Student: The target is a putative pterin-4-alpha-carbinolamine dehydratase from a Nitrososphaerota archaeon.

Target sequence: MSVVKLLTKAKIESELKELDGWKLDRDFITKTFEFKTFMAGIRFVNDVAQIAEEEEHHPDIHIRYTTIRLSIQTHSEGGVTEWDIGLARRIENFLHQNPVTMR

Starting minibinder: GVLLERELELNGKRYRVRLVREGGILTFSVTGENHRLTLEAPDTEEQRRMMADAVPYIFHIVRTMSGDLSAEDRAALRAALRAVKERLRRPQ

In silico complex, binder last:
């Protein structure tokens, strides 16, 4: 069992340079995704849910029609940890491997 | 105002299902201990129908993120989400 710690702002921003479109917003890292249709967005959220379950770490998901915002933090720590960065990276890797998902 | 609210226990963890209408905006949310799923839309007939049609997918998303659920827990989740679906089909 690993003990996870809050990352410094400098470390978070360094990691986010490699994660296009992800920003530090207070105590969350967040990214907004745009979809052509409502159901394309819902399908993406289903994929994110599967990734989150595999990582045993889950995002907050906000759906506004075809706009989906993911916000990630480690709630027990009240901020951003390596687990949050890892989940964002896994989501981006999925999108890189499945480029039509955003279409 | 709160149009519907249900509290559940899924796989030993607390969940809250809510449908809220505020300032002409509908917010349908399922909030667990470590994650939150929110759908937000203007309160129109088209958006209510779209949100109601999403309920089966919301069930799957919540089930996926809450772990393996017993048949009892799945039934409770399904009932809560069905209640939201029915409430969405009534304009007031």
């Amino acid at each position: 069992m690993s003990v996870v710690k809050l990352l410094t702002k400098a470390k978070i921003e360094s990691e986010l340079k490699e994660l296009d479109g992800w920003k530090l917003d207070r105590d969350f890292i967040t990214k907004t995704f745009e979809f052509k249709t409502f159901m394309a967005g819902i399908r993406f959220v289903n994929d994110v849910a599967q990734i989150a379950e595999e990582e045993e770490h889950h995002p907050d998901i906000h759906i506004r029609y075809t706009t989906i915002r993911l916000s990630i933090q480690t709630h027990s720590e009240g901020g951003v940890t390596e687990w949050d960065i890892g989940l964002a990276r896994r989501i981006e890797n999925f999108l890189h491997q499945n480029p039509v998902t955003m279409r | 105002g709160v149009l519907l609210e249900r509290e559940l226990e899924l796989n030993g963890k607390r969940y809250r299902v809510r449908l809220v209408r505020e300032g002409g905006i509908l917010t349908f949310s399922v909030t667990g201990e470590n994650h939150r799923l929110t759908l937000e839309a203007p309160d129109t007939e088209e958006q209510r129908r779209m949100m109601a049609d999403a309920v089966p997918y919301i069930f799957h998303i919540v089930r996926t993120m809450s772990g393996d659920l017993s048949a009892e827990d799945r039934a409770a989740l399904r009932a809560a989400l069905r209640a939201v679906k029915e409430r969405l089909r009534r304009p007031q």

Tutor: All structures and outcomes here come from computation, not from laboratory measurement.

Student: What does L39M + T64I do to the binder?

Tutor: L39, on the binder's fourth strand, rests against target I63, and T64, on its first helix, against target A49. Computed binding stays about level, so the starting design remains the incumbent. M39 adds target F38 and I64 moves to target E53, while binder M65 loses target I61. The gains and losses may cancel.

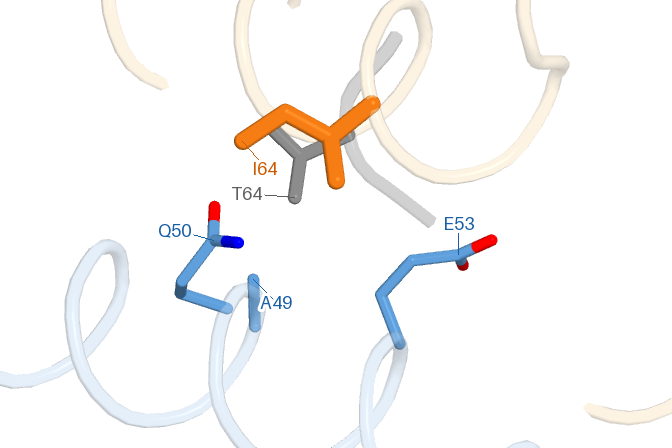
T64I near target A49, Q50 and E53, with the old side chain gray, the new one orange and target residues blue. Only one of the repeated predictions is pictured each time, with dashes for its possible hydrogen bonds; the text follows the consensus of the predictions, so the two can differ.

Student: What about Y57D, on that helix?

Tutor: The tyrosine lies against M39 and I42 on a target helix. The change is favored by the calculation, and this design becomes the incumbent. Aspartate keeps the I42 contact and gives up M39. A shorter or negatively charged side chain may suit this spot, though no new contact explains the gain.

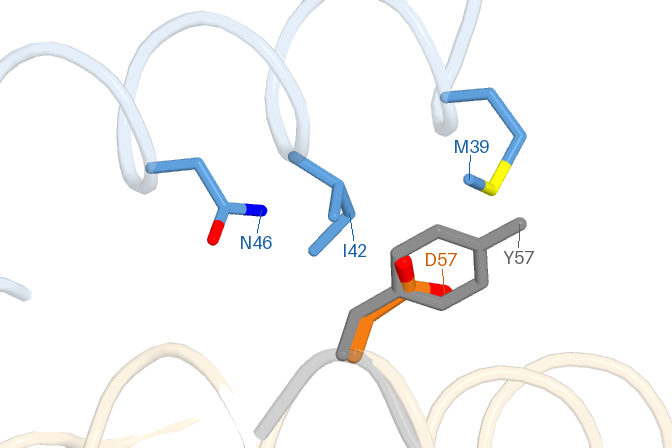
Y57D beside target M39, I42 and N46.

Student: With D57 in place, how does L4T fare?

Tutor: L4, on the binder's first strand, has no lasting contact with the target. The modelled interface is essentially unchanged, and the incumbent stays. Threonine makes no lasting contact either, which probably explains the indifference.

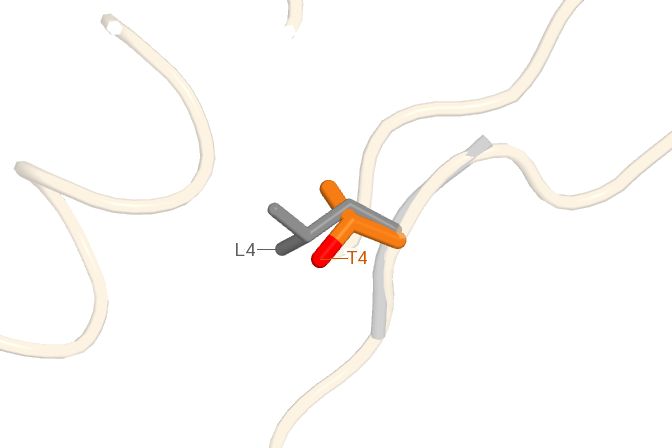
L4T, with no target residue near enough to show.

Student: And N34Q + P42K?

Tutor: N34, in a binder loop, has a backbone hydrogen bond with target H75, and P42, on the fourth strand, touches target Y65. The calculation has no clear preference, so neither change is kept. Q34 preserves the bond. K42 lets go of Y65, but binder E40 gains a backbone bond to that residue, perhaps compensating.

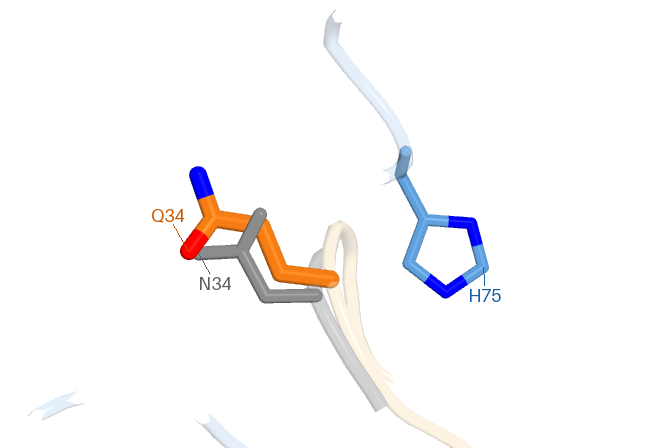
N34Q next to target H75.

Student: What happens when D57K reverses the charge?

Tutor: The incumbent's D57 touches only target I42. Computed binding goes down sharply, and aspartate stays. Lysine reaches both M39 and I42 on the target, as tyrosine did. Both longer residues do worse than aspartate, so length may be a liability, and positive charge may add to it. The contacts alone do not explain so large a drop.

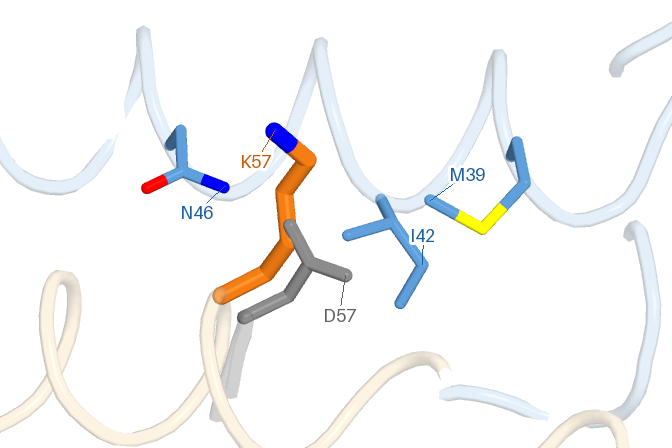
D57K with target M39, I42 and N46.

Student: How about I61R in the binder's helix?

Tutor: Binder I61 sits against V45 and N46 of the target helix. This design is a far poorer predicted binder and is set aside. The prediction cannot place it reliably on the target, so there are no arginine contacts to interpret. Presumably a long, charged side chain fits badly where a compact hydrophobic one lay between the helices.

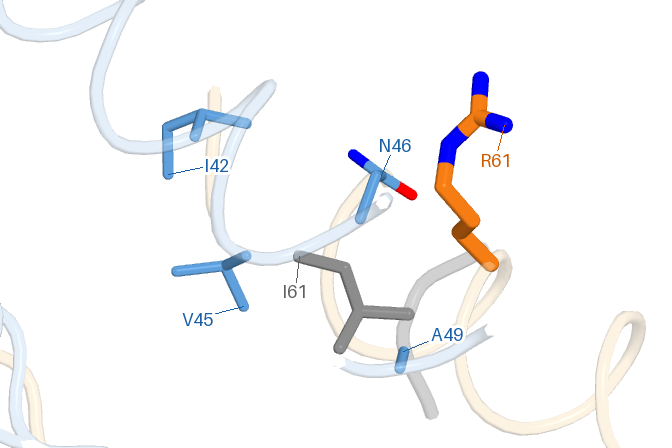
I61R, overlaid on the incumbent's pose, with target I42, V45, N46 and A49.

Student: What comes of L37I + I61E?

Tutor: Binder L37, on the fourth strand, nestles against I61 and I63 of a target strand, while the binder's own I61 meets target V45 and N46. The modelled interface deteriorates greatly, so the incumbent holds. I37 only grazes the leucine's partners, E61 shifts to target N46 and A49, and binder R36 loses its backbone bond to target D60. Looser packing and a partly buried charge are both plausible causes, but they cannot be separated here.

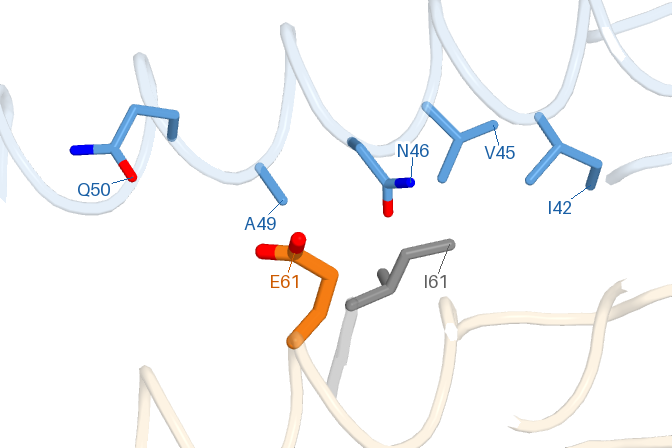
I61E among target I42, V45, N46, A49 and Q50.

Student: And if the changes are L37A + M50L?

Tutor: L37 again starts against target I61 and I63, and M50, on the binder's helix, against target F38. The pair is strongly disfavored by the calculation and dropped. L50 still meets F38, whereas A37 just brushes target I61 and no longer reaches I63. Lost hydrophobic bulk at 37 seems the likelier cause, although M50L may contribute.

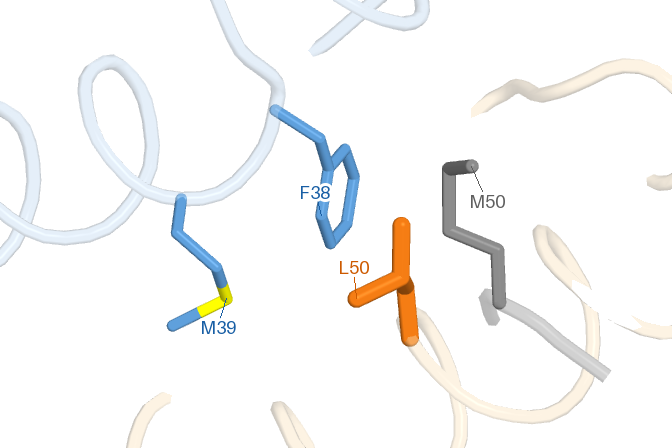
M50L near target F38 and M39.

Student: What does M50K do alone?

Tutor: It replaces the methionine lying on target F38. Computed binding goes down, and M50 is retained. Lysine leaves F38 to lean on target Y65 and hydrogen-bond with it, and binder N34 loses its bond to target H75. The new polar contact apparently does not repay these losses, which include nonpolar cover for the F38 ring.

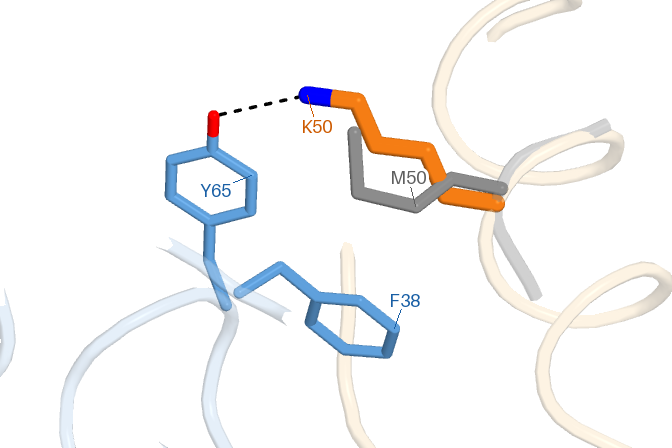
M50K with target F38 and Y65.

Student: How do two aromatics fare, R36F + M50F?

Tutor: R36, on the binder's fourth strand, forms a salt bridge with target D60 and backbone bonds with target D60 and I61. M50 contacts target F38. The result is a poorer predicted binder, leaving the incumbent in place. F36 keeps the backbone bonds but trades the salt bridge for simple packing, and F50 touches target F38 and Y65. A nonpolar ring beside an aspartate could be costly, as could a rigid one at 50, but neither change is isolated.

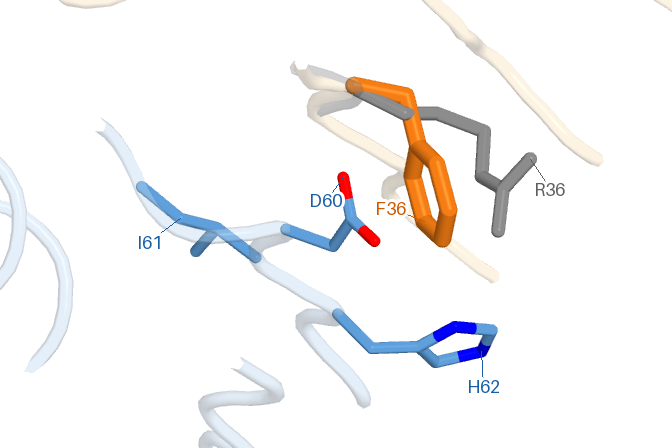
R36F alongside target D60, I61 and H62.

Student: What about E40Q + A41L, further along that strand?

Tutor: E40 touches and hydrogen-bonds to target H62, and its backbone pairs with target I63. A41 has no persistent partner. Computed binding hardly moves, and the changes are not carried forward. Q40 loses H62 but adds a backbone bond to target Y65, while L41 reaches target F38 and Y65. Extra hydrophobic contact may offset the lost histidine interaction.

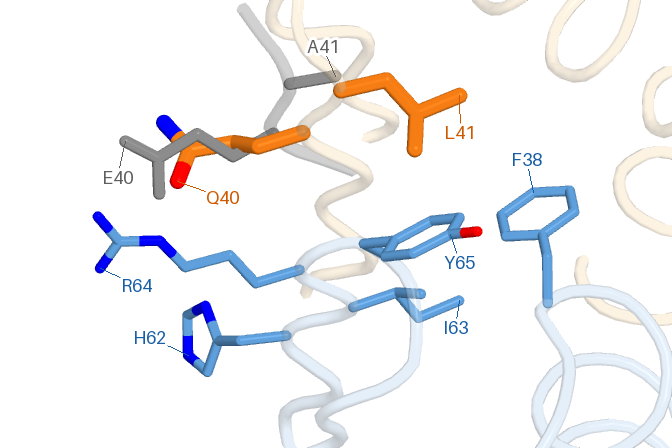
E40Q + A41L with target F38, H62, I63, R64 and Y65.

Student: What is predicted for L37K?

Tutor: This replaces the leucine that contacts target I61 and I63. The modelled interface deteriorates severely, so leucine stays. The binder adopts a different pose, in which K37 forms a salt bridge with target E77. The two isoleucines probably cannot accommodate a charge. Since this change stands alone, it also supports the suspicion that disturbing L37 hurt the earlier pairs.

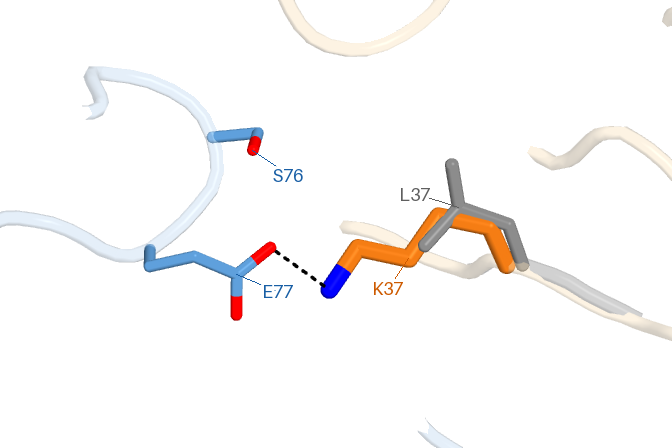
L37K near target S76 and E77, with the old binder superimposed on the new pose.

Student: And H35W + R36Q?

Tutor: H35, in a binder loop, leans on target H58, and R36 has its salt bridge to target D60 plus two backbone bonds. The modelled interface improves, making this the incumbent, with D57 carried along. W35 still meets H58, and Q36 keeps both backbone bonds without the salt bridge, which therefore looks dispensable. The broader tryptophan ring may cover H58 better, but the credit belongs to the pair.

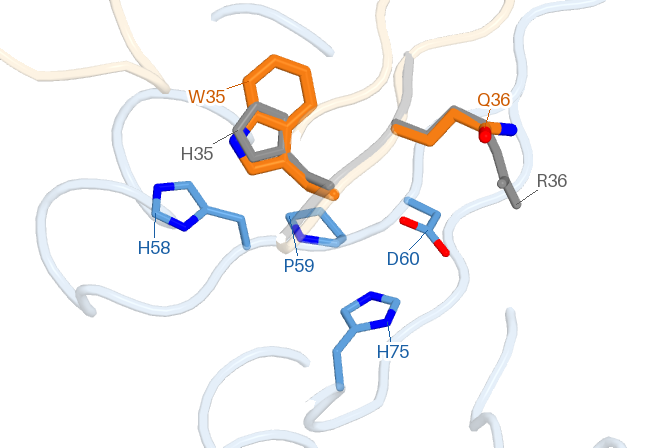
H35W + R36Q beside target H58, P59, D60 and H75.

Student: From there, what does Q36T do?

Tutor: Q36 makes backbone bonds with target D60 and I61. The design is about as good a predicted binder as the incumbent, which keeps its glutamine. Threonine makes the same bonds, suggesting that this position works mainly through its backbone and accepts either neutral polar side chain.

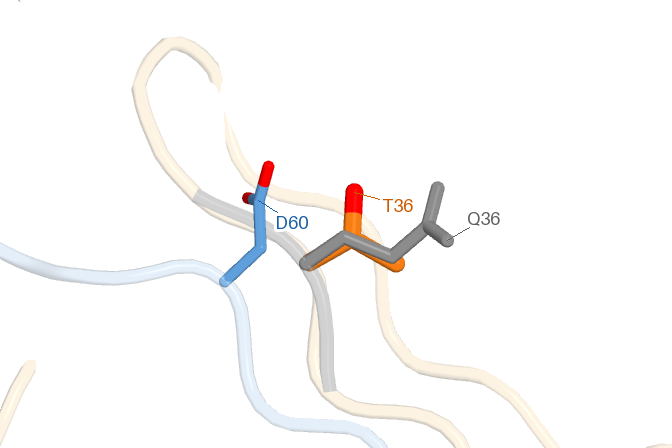
Q36T next to target D60.

Student: How does H60W + I61V turn out on the binder's helix?

Tutor: H60 only skims target N46, while binder I61 rests on target V45 and N46. The calculation neither favors nor disfavors the pair, so the incumbent stands. W60 remains marginal, and V61 holds both of the isoleucine's partners. Unlike arginine or glutamate, valine preserves a branched hydrophobic surface, which is probably what this site needs.

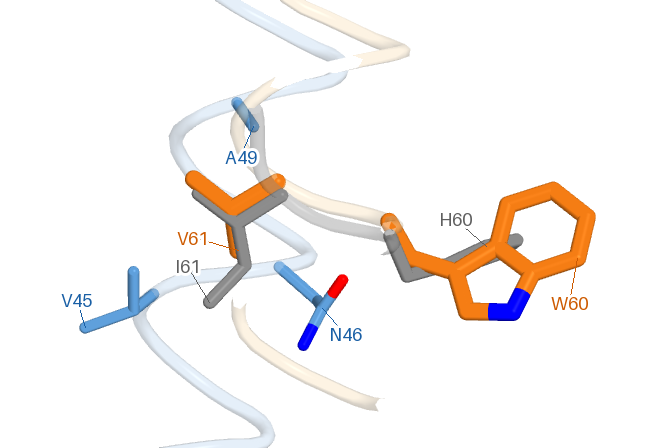
H60W + I61V facing target V45, N46 and A49.

Student: What about H60N by itself?

Tutor: The histidine has just that glancing contact with target N46. Computed binding is much the same, and H60 stays. Asparagine engages N46 no more closely, so position 60 seems too peripheral for side-chain size to matter much.

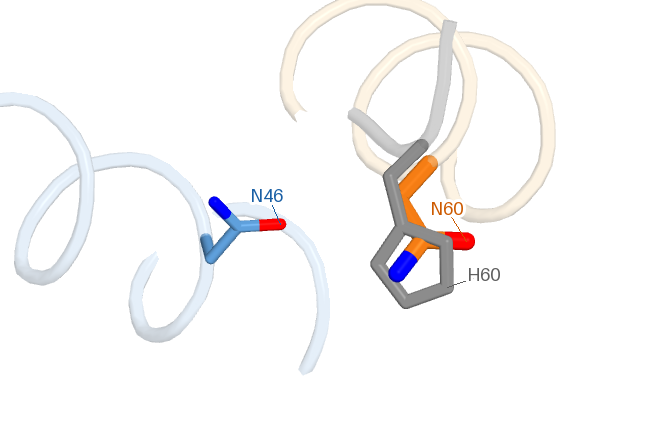
H60N near target N46.

Student: Which design is best overall?

Tutor: The one carrying H35W + R36Q + Y57D. It is a far better predicted binder than the starting design, and its interface is modelled with confidence.

Final sequence: GVLLERELELNGKRYRVRLVREGGILTFSVTGENWQLTLEAPDTEEQRRMMADAVPDIFHIVRTMSGDLSAEDRAALRAALRAVKERLRRPQ

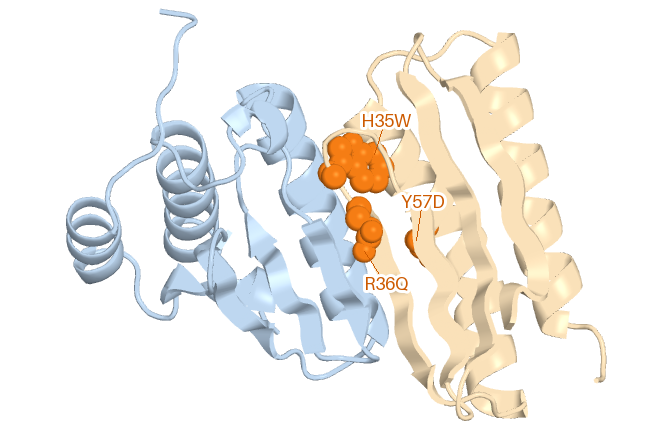
The final complex, with the target pale blue, the binder pale orange and the side chains changed by H35W + R36Q + Y57D as orange spheres.

Student: So what does this target want from a binder?

Tutor: The predictions favor a strand that pairs with target I61 and I63 through the backbones of binder positions 36, 38 and 40, with hydrophobic packing alongside. Leucine is preferred at binder 37, against the target strand, and a branched nonpolar residue at binder 61, against target V45 and N46. Isoleucine serves there, and valine appears tolerated. Methionine suits binder 50, on target F38, and aspartate is the best of those tried at binder 57, beside target I42. Tryptophan at binder 35, on target H58, is favored together with glutamine or threonine at 36. Binder positions 4 and 60 seem permissive.

The predictions argue against lysine at binder 37, 50 or 57 and arginine at binder 61. Less directly, they also warn against glutamate at 61 and against shrinking or reshaping L37. They favor keeping the hydrophobic contacts intact over trading them for a new hydrogen bond or salt bridge.